Shaping a minibinder for a DUF3189 protein

The starting design is a 63-residue, three-helix minibinder aimed at a DUF3189 domain-containing protein from Halobacteroidaceae. Its second helix supplies most of the interface, lying between a largely hydrophobic target helix and the neighbouring loops and strands.

Target sequence: MKIIYYDSTGRYLAVIAAAIHLGQLDSNGGLPEWNQLEELTYFNSDDRIKAGEIIFIGRDQLGNDIYILGSEGVGGVIEKAISGIKRIFNIEVEDIFVDLTKYENWRFNLGLVIKSLNFSFLANRLIYNNLTDFFSEVKEIVSEIKGRQVDESNL

Starting binder sequence: SIKDEFEQDDDLKELAKNPKMYMILLRLAVTYVNIGEPPEGVSEKSLKELEDILDEAYEKFNN

Folding the sequences together gives this model.
């Protein structure tokens, strides 16, 4: 199965969710410090990710392929667009698109604006605060997705 | 066609009017096809069609 975690940029919540899913991030306690998060591939990367690009991160122990995606302004139509592409190309692979954009609060969006103005220190703090606020929710979503796959594999 | 699929839904049609959003949707389509394991033979023809649409859109918005 293909599991695609997406947020607005593909560089923050989506990267964290993929890392938790693959055991690449220590999820005991709270969110790791920013400098530890920066060791994750694609985290806070300005020039590695294009919006709309589905990027492979790894394969889990059940054989699911784990991806990240930056949706920008098309997040609300991703499922409709993919459904159409599947019909055109006769693609029958099972996929799950996991929407993380709802965990991007106003401070996160302000952080993105500030980052576009090259004030990275302040931007990073605003983004980190948002990630900290929603880390538990992201862990729960990843755990639910992984638990669903275990149940299906036992059938 | 791919253009016909994007025009079947009002939300997709509205977003596709914006050049930046249209390019994002096309990139989404290209990368999904590359991972989606399409049937043999269909993927080559369908990829060529998608690439032609992407090239056409790029020319349209750069002219």
């Amino acid at each position: 199965m293909k599991i695609i975690y997406y947020d607005s940029t593909g560089r923050y919540l989506a990267v964290i969710a993929a890392a938790i899913h693959l055991g690449q991030l220590d999820s005991n306690g709270g969110l790791p410090e920013w400098n530890q998060l920066e060791e994750l591939t694609y985290f806070n990367s300005d020039d590695r990710i294009k919006a709309g690009e589905i990027i492979f991160i790894g394969r889990d122990q059940l054989g699911n392929d784990i991806y990240i995606l930056g949706s920008e302004g098309v997040g609300g139509v991703i499922e409709k667009a993919i459904s159409g592409i599947k019909r055109i190309f006769n693609i029958e692979v099972e996929d799950i698109f996991v929407d993380l954009t709802k965990y991007e609060n106003w401070r996160f969006n302000l952080g993105l604006v500030i980052k576009s103005l090259n004030f990275s220190f302040l931007a990073n703090r605003l983004i980190y605060n948002n990630l900290t606020d929603f880390f538990s929710e992201v862990k729960e979503i990843v755990s639910e997705i992984k638990g669903r796959q275990v149940d299906e594999s036992n059938l | 066609s791919i253009k016909d699929e994007f025009e079947q839904d009002d939300d997709l049609k509205e977003l596709a009017k914006n050049p930046k959003m249209y390019m994002i949707l096309l990139r989404l389509a290209v990368t999904y096809v590359n991972i989606g394991e399409p049937p043999e033979g269909v993927s080559e023809k369908s990829l060529k069609e998608l690439e032609d649409i992407l090239d056409e859109a790029y020319e349209k918005f750069n002219n």

Nothing here is measured: structures and effects on binding alike are computed predictions. Each step mutates the baseline, meaning the best binder so far.

Step 1. Binder Leu28 rests on target Ile54, Leu69 and Ile82, Tyr32 lies among hydrophobic side chains and hydrogen-bonds to target Asp95, and Leu50 touches target Phe89. Does binding go down with Leu28Phe/Tyr32Asn/Leu50Val?

Result: Yes, predicted binding falls sharply, and no reliable bound structure emerges. Replacing a well-surrounded ring with small, polar asparagine is a plausible cause, though the other mutations may contribute.

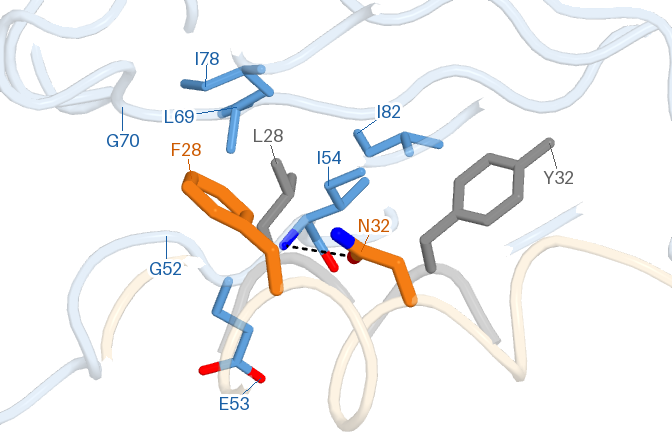
Leu28Phe and Tyr32Asn near target Ile54, Leu69 and Ile82, with old side chains gray, new ones orange and target residues blue. Only one of the repeated predictions is pictured each time, with dashes for its possible hydrogen bonds; the text follows the consensus of the predictions, so the two can differ.

Step 2. Binder Ile2 and Leu12 lean on the target helix, Arg27 hydrogen-bonds to the backbone of target Ala51, and Tyr32 reaches target Asp95. Is the effect of Ile2Leu/Leu12Val/Arg27Glu/Tyr32Arg positive, negative or null?

Result: Strongly negative in the prediction, with the binder's placement uncertain. Arginine at 32 would bring charge into mostly oily surroundings, and reversing the charge at 27 may add to the cost.

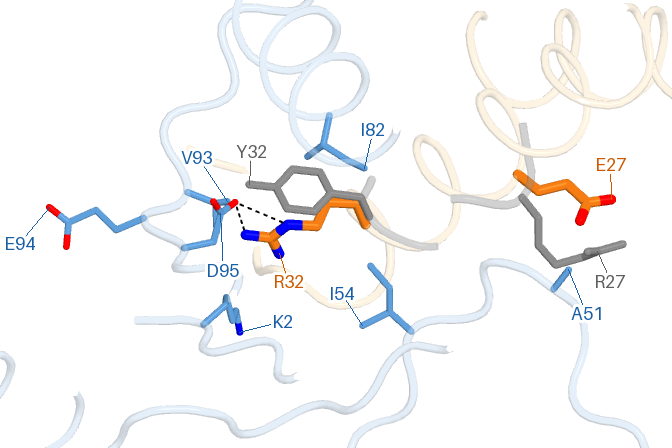
Tyr32Arg and Arg27Glu with target Ala51, Ile54, Ile82 and Asp95.

Step 3. Binder Asp9 forms a salt bridge with target Lys80, Tyr32 sits against target Ile54, Ile82 and Phe97, and Leu47 grazes target Phe89. Is Asp9Gly/Tyr32Phe/Leu47Arg any cause for concern?

Result: No, it seems to leave predicted binding alone, and the baseline stays. Phe32 keeps the ring's packing without the hydrogen bond, while Gly9 gives up the salt bridge. This suggests that the ring at 32 matters more than its hydroxyl.

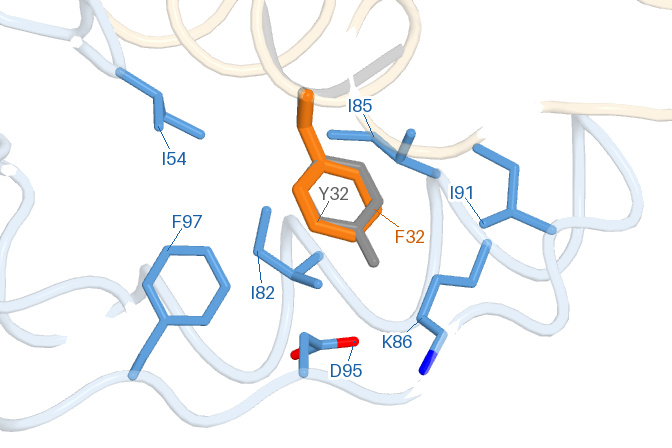
Tyr32Phe among target Ile54, Ile82, Asp95 and Phe97.

Step 4. Binder Arg27 lies along the target loop around Gly52, Val33 and Val42 touch target Phe89, and Ile35 meets target Lys2 and Tyr67. What consequence does Arg27Tyr/Val33Arg/Ile35Val/Val42Ala have?

Result: Modelled binding becomes much weaker. There is no dependable structure to inspect, but a charged Arg33 beside target Phe89 could be a poor match.

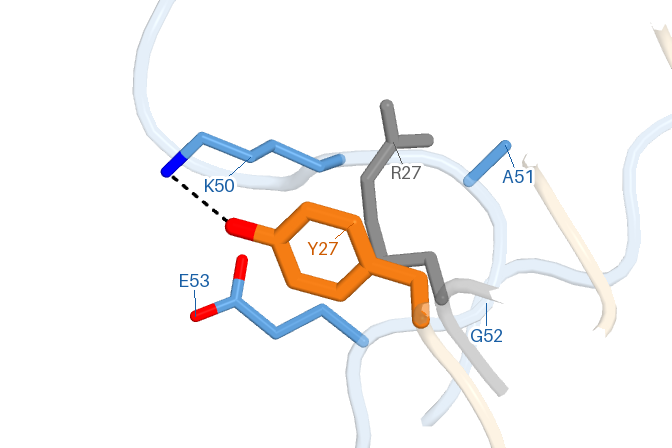
Arg27Tyr beside target Lys50, Ala51, Gly52 and Glu53.

Step 5. Binder Leu12 touches target Val77, Lys80 and Ala81, while binder Pro39 and Ser46 meet target Asn90 and Phe89 respectively. Is Leu12Ile/Pro39Leu/Ser46Phe likely to gain or lose affinity?

Result: Likely neither; computed affinity holds, and the mutations are not kept. Ile12 and Phe46 retain their predecessors' partners, while Leu39 only brushes target Asn90. Position 12 apparently accepts a similar hydrophobic shape.

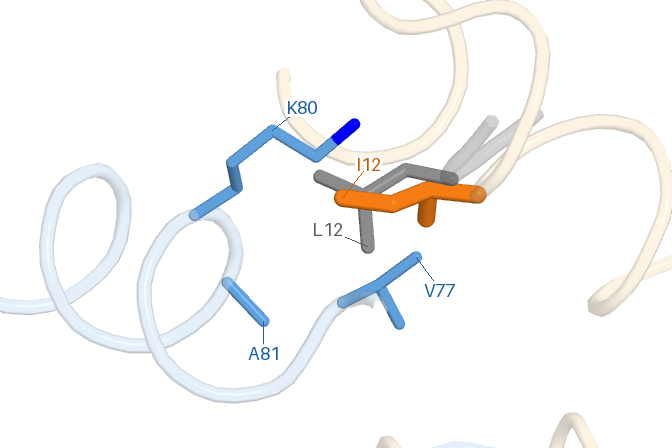
Leu12Ile against target Val77, Lys80 and Ala81.

Step 6. Binder Glu5 pairs with target Arg87, and Met21 covers target Gly73 and Val74. Binder Asn34 has no stable partner, and Gly36 skims target Lys2. What is the likely effect of Glu5Leu/Met21Tyr/Asn34Phe/Gly36Asp?

Result: A large predicted gain in binding, and all four mutations enter the baseline. Leu5 trades the salt bridge for packing against target Gly84, Ile85 and Ile88. Asp36 pairs with target Lys2, despite the like charge of target Asp65 nearby. Tyr21 keeps the same neighbours, and Phe34 remains unengaged. Hydrophobic cover at one end and a charge pair at the other plausibly help, but neither is tested alone.

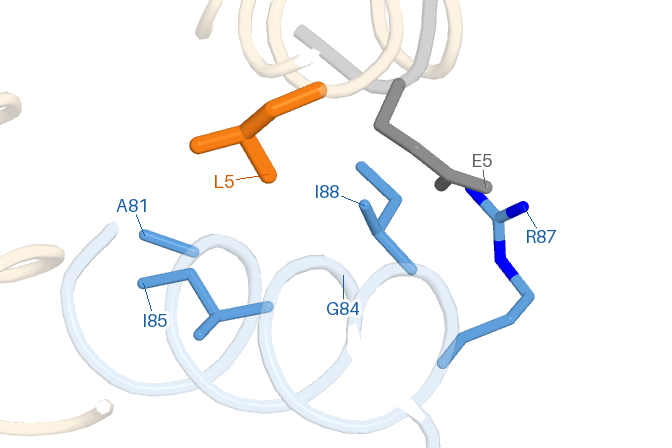
Glu5Leu beside target Gly84, Ile85, Arg87 and Ile88.

Step 7. In this baseline, binder Asp9 pairs with target Lys80, Ile24 and Leu25 share target Val74, and Tyr58 covers target Ile88 and Phe89. Does binding go down with Asp9Tyr/Ile24Val/Leu25Ile/Tyr58Arg?

Result: Yes, it is predicted to drop. Tyr9 hydrogen-bonds to target Arg87, but Val24 no longer reaches target Glu72, and Ile25 and Arg58 lose steady contact. Thinner hydrophobic packing probably outweighs the new bond.

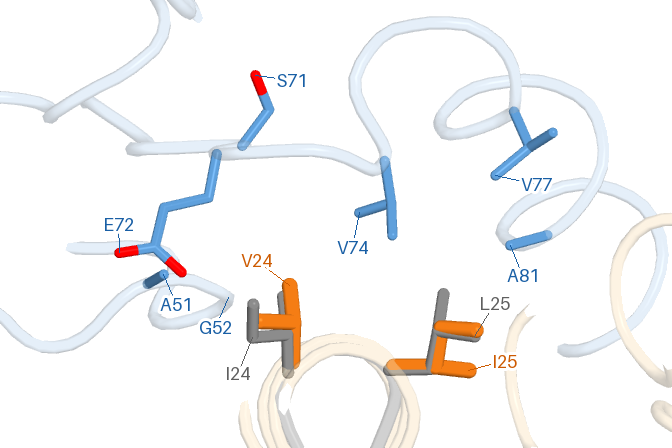
Ile24Val and Leu25Ile near target Ala51, Glu72 and Val74.

Step 8. Binder Leu15 touches target Val77, Ile24 sits against target Ala51, Glu72 and Val74, and Tyr32 fills the pocket by target Asp95. Is the effect of Leu15Met/Ile24Arg/Tyr32Glu positive, negative or null?

Result: Strongly negative for computed binding, with no trustworthy placement. Glu32 would put a negative charge in a hydrophobic pocket beside an aspartate, a likely penalty that Arg24 may compound.

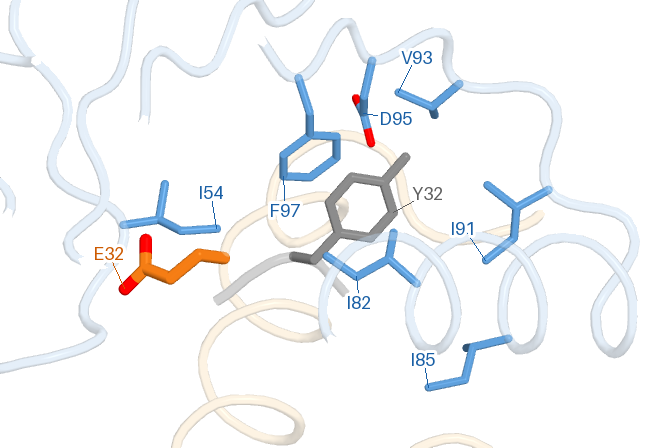
Tyr32Glu with target Ile54, Ile82, Asp95 and Phe97.

Step 9. Binder Val33 and Phe61 press against target Phe89, and binder Ala57 just reaches it. Should Val33Ile/Ala57Glu/Phe61Asp worry us?

Result: Yes, binding is predicted to worsen greatly. Ile33 keeps its contact, but neither Glu57 nor Asp61 engages the target steadily. Carboxylates prefer water, so they probably make poor cover for this aromatic ring.

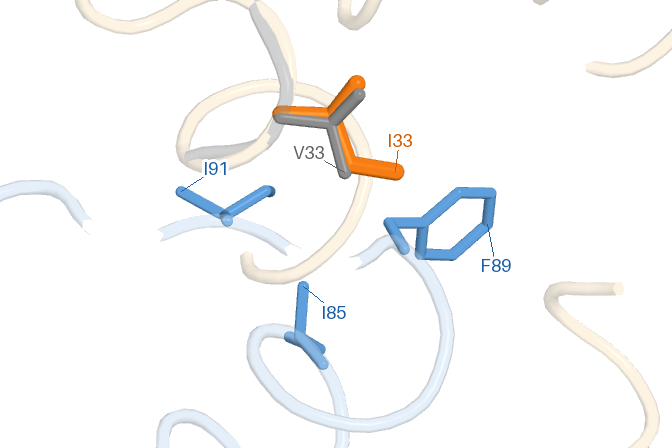
Val33Ile near target Ile85, Phe89 and Ile91.

Step 10. Binder Gln8 hydrogen-bonds to target Arg87, Ile24 adjoins target Val74, and Leu28 contacts target Ile54, Leu69 and Ile82. What does Gln8Tyr/Ile24Met/Leu28Gly do to binding?

Result: Little; predicted binding is about unchanged, and the baseline stands. Gly28 loses the side-chain packing but keeps its backbone hydrogen bond to target Gly52. Met24 extends to target Ile78, and Tyr8 lies on target Gly84 and Ile88 while bonding to that helix's backbone. These gains may offset the missing leucine.

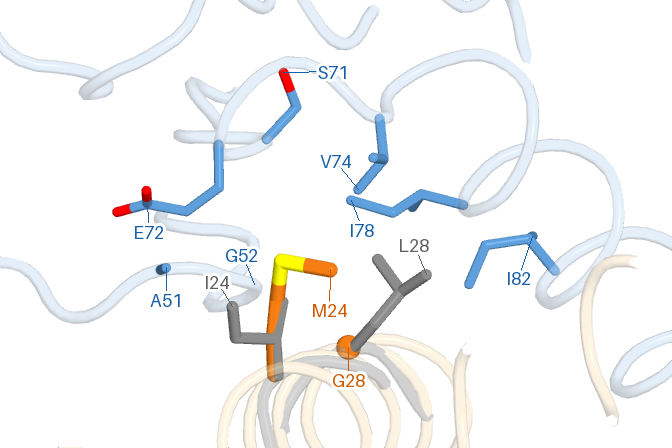
Ile24Met and Leu28Gly with target Gly52, Val74, Ile78 and Ile82.

Step 11. Binder Leu5 and Leu12 cover the target helix, Asp11 pairs with target Lys80, and Leu25 touches target Val74. Is Leu5Arg/Asp11Glu/Leu12Glu/Leu25Phe likely to gain or lose affinity?

Result: It is expected to lose a great deal. Arg5 disengages, Glu11 loses the salt bridge, and Glu12 sets a charge against target Val77, although it bonds to the backbone of target Ala81. Phe25 touches more of the target, apparently too little to make up for two leucines becoming charged.

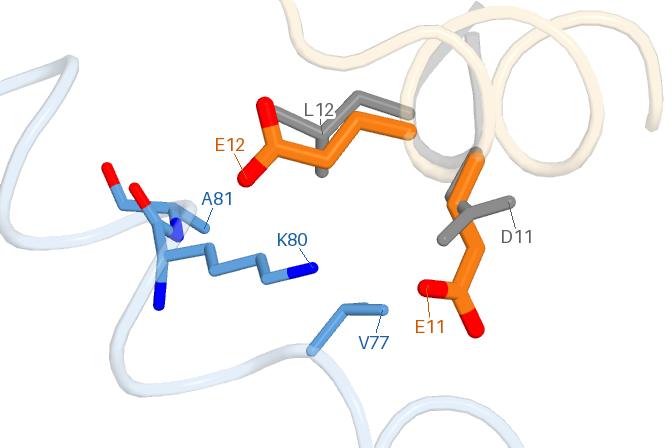
Leu12Glu and Asp11Glu beside target Val77, Lys80 and Ala81.

Step 12. Binder Asp9 and Asp36 pair with target Lys80 and Lys2 respectively, Leu12 touches target Val77 and Ala81, and Tyr21 covers target Gly73 and Val74. What is the likely effect of Asp9Thr/Leu12Met/Tyr21Met/Asp36Ser?

Result: A large loss in modelled binding. Both methionines preserve the old contacts, but both salt bridges vanish. Since Asp9 is removed without apparent cost in step 3, losing Asp36 is the stronger suspect.

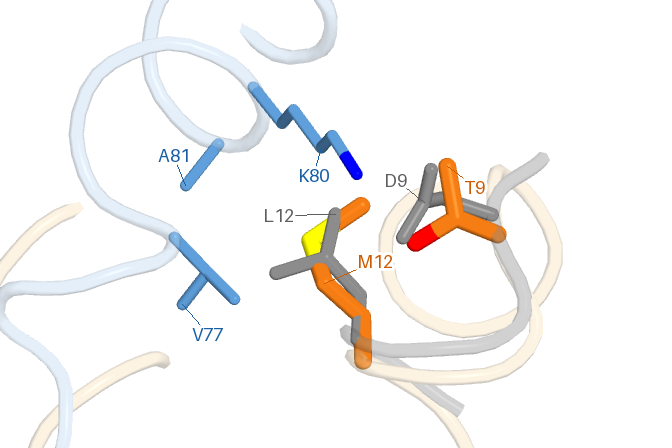
Leu12Met and Asp9Thr with target Val77, Lys80 and Ala81.

Step 13. Binder Tyr21 and Leu25 meet target Val74, Arg27 bonds to the backbone of target Ala51, and Ile35 rests on target Lys2 and Tyr67. Does binding go down with Tyr21Phe/Leu25Ile/Arg27Glu/Ile35Gly?

Result: Yes, steeply in the prediction, and the bound arrangement is unresolved. Glu27 cannot donate arginine's hydrogen bond and may repel target Glu53, while Gly35 has no side chain to pack.

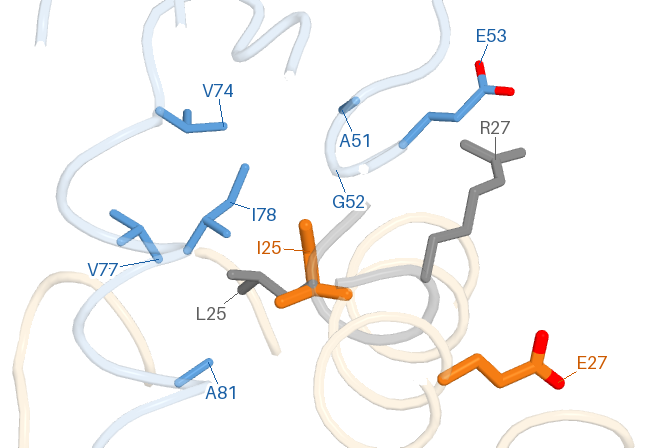
Arg27Glu and Leu25Ile near target Ala51, Glu53 and Val74.

Step 14. Binder Thr31 hydrogen-bonds to the backbone of target Gly52 and Ile54. Binder Ala29, Val42 and Leu54 touch target Ile85, Glu53 and Phe89 respectively. Is the effect of Ala29Trp/Thr31Gln/Val42Tyr/Leu54Ser positive, negative or null?

Result: Predicted to be strongly negative. Trp29 reaches target Phe89, but Gln31 loses the bond to target Gly52, and Tyr42 and Ser54 make only glancing contact. Short threonine may fit this loop better, and serine probably thins the hydrophobic cover.

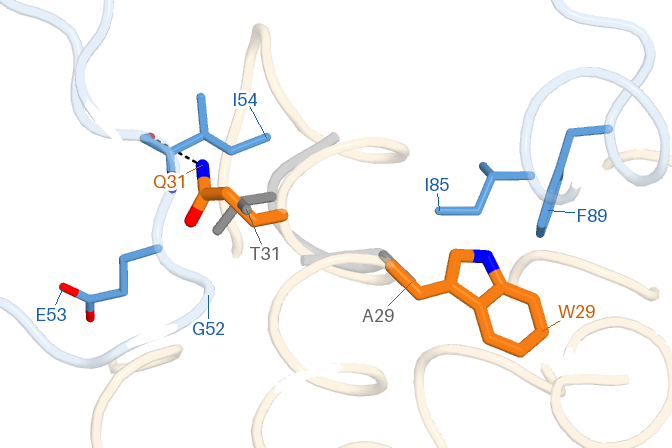
Thr31Gln and Ala29Trp with target Gly52, Ile54, Ile85 and Phe89.

Step 15. Binder Asn18 and Lys45 have no lasting target contact, while Phe61 sits on target Phe89. Is Asn18Asp/Lys45Met/Phe61Leu any cause for concern?

Result: No, it is predicted to enhance binding, and all three mutations join the baseline. Leu61 touches target Asn90 as well as Phe89, while Asp18 and Met45 stay off the interface. Leucine may fit better, but other contacts shift both ways and do not clearly explain the gain.

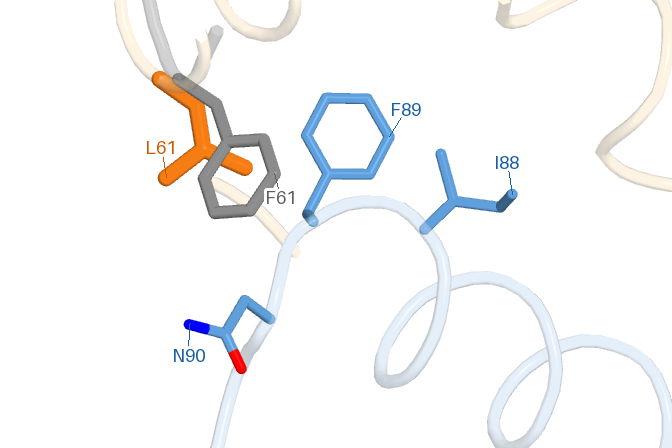
Phe61Leu beside target Ile88, Phe89 and Asn90.

Step 16. Binder Val33 touches target Phe89, Ile35 meets target Lys2 and Tyr67, and Ser43 hovers by target Lys50 and Glu53. What consequence does Val33Phe/Ile35Asn/Ser43Glu have?

Result: Computed binding becomes much weaker. Phe33 adds contact with target Ile91 and Asn35 bonds to target Lys2, but Glu43 lands close to target Glu53. Repulsion there may contribute, as may binder Asp9 switching from target Lys80 to Arg87.

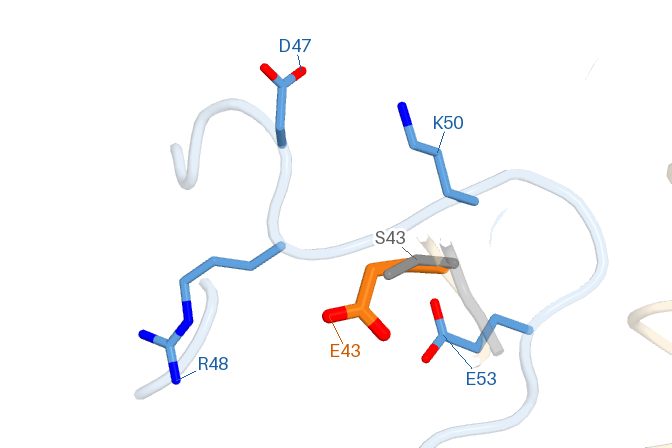
Ser43Glu near target Arg48, Lys50 and Glu53.

Step 17. Binder Gln8 now bonds to the backbone of target Lys80, Ala29 touches target Ile85, and Ile35 lies against target Lys2 and Tyr67. Is Gln8Ile/Ala29Met/Ile35Val likely to gain or lose affinity?

Result: It is predicted to lose affinity. Val35 keeps the same partners and Met29 adds target Ala81, while Ile8 drops out of contact. The lost hydrogen bond or crowding at 29 could be responsible.

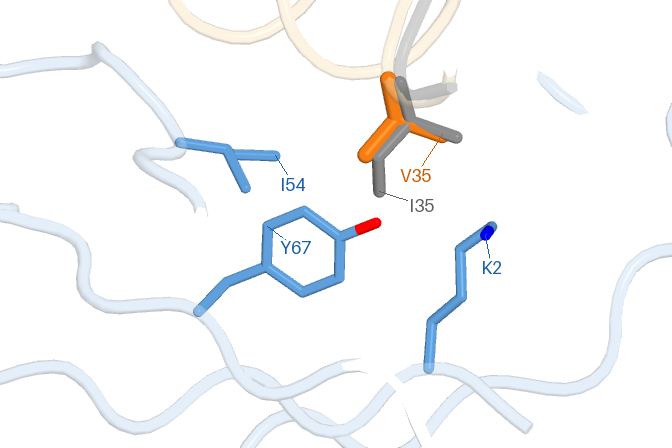
Ile35Val with target Lys2, Ile54 and Tyr67.

Step 18. Binder Leu15 and Leu25 touch target Val74, while Leu28 and Tyr32 share target Ile54 and Ile82. What is the likely effect of Leu15Met/Leu25Phe/Leu28Phe/Tyr32Gln?

Result: A loss in predicted binding. Met15 holds its contacts and both phenylalanines broaden theirs, but Gln32 loses target Ile91, Asp95 and Phe97, and binder Thr31 loses its bond to target Gly52. Extra bulk nearby seems not to replace the ring at 32.

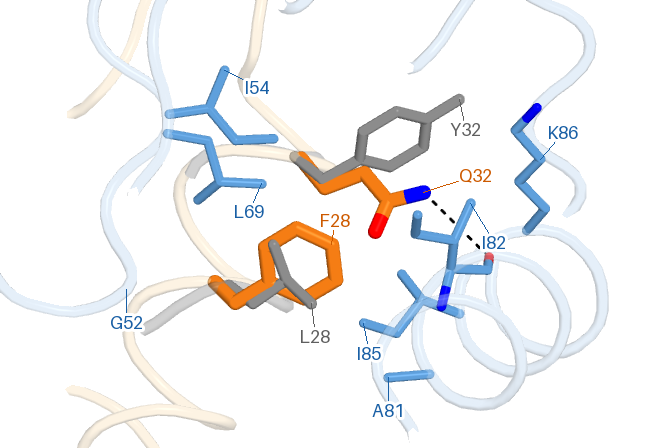
Leu28Phe and Tyr32Gln among target Gly52, Ile54, Leu69, Ile82 and Ile85.

The best design comes from step 15 and carries Glu5Leu/Asn18Asp/Met21Tyr/Asn34Phe/Gly36Asp/Lys45Met/Phe61Leu. It is predicted to bind far better than the start, with a confidently modelled interface.

Final binder sequence: SIKDLFEQDDDLKELAKDPKYYMILLRLAVTYVFIDEPPEGVSEMSLKELEDILDEAYEKLNN

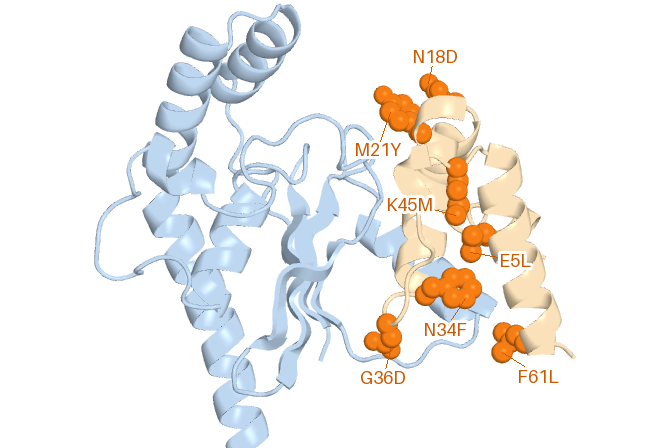
The final complex, with the target pale blue, the binder pale orange and side chains that differ from the start as orange spheres.

The predictions favor an aromatic ring at binder position 32, in the pocket formed by target Ile54, Ile82, Ile91 and Phe97. Tyrosine and phenylalanine both serve, whereas every variant with a charged or amide side chain there fares worse. They also favor keeping binder Arg27 and Thr31, which hydrogen-bond to the target loop's backbone. Binder position 28 can shrink, at least when packing grows elsewhere.

Along the target helix, the predictions favor hydrophobic side chains at binder positions 5, 12, 24 and 25, and at 33, 54, 58 and 61 around target Phe89. At the edge, binder Asp36 suits target Lys2. Because mutations always come in groups, these preferences are inferences. The patterns to avoid are charges on the hydrophobic patches, and acidic side chains at binder positions 27 or 43, near target Glu53.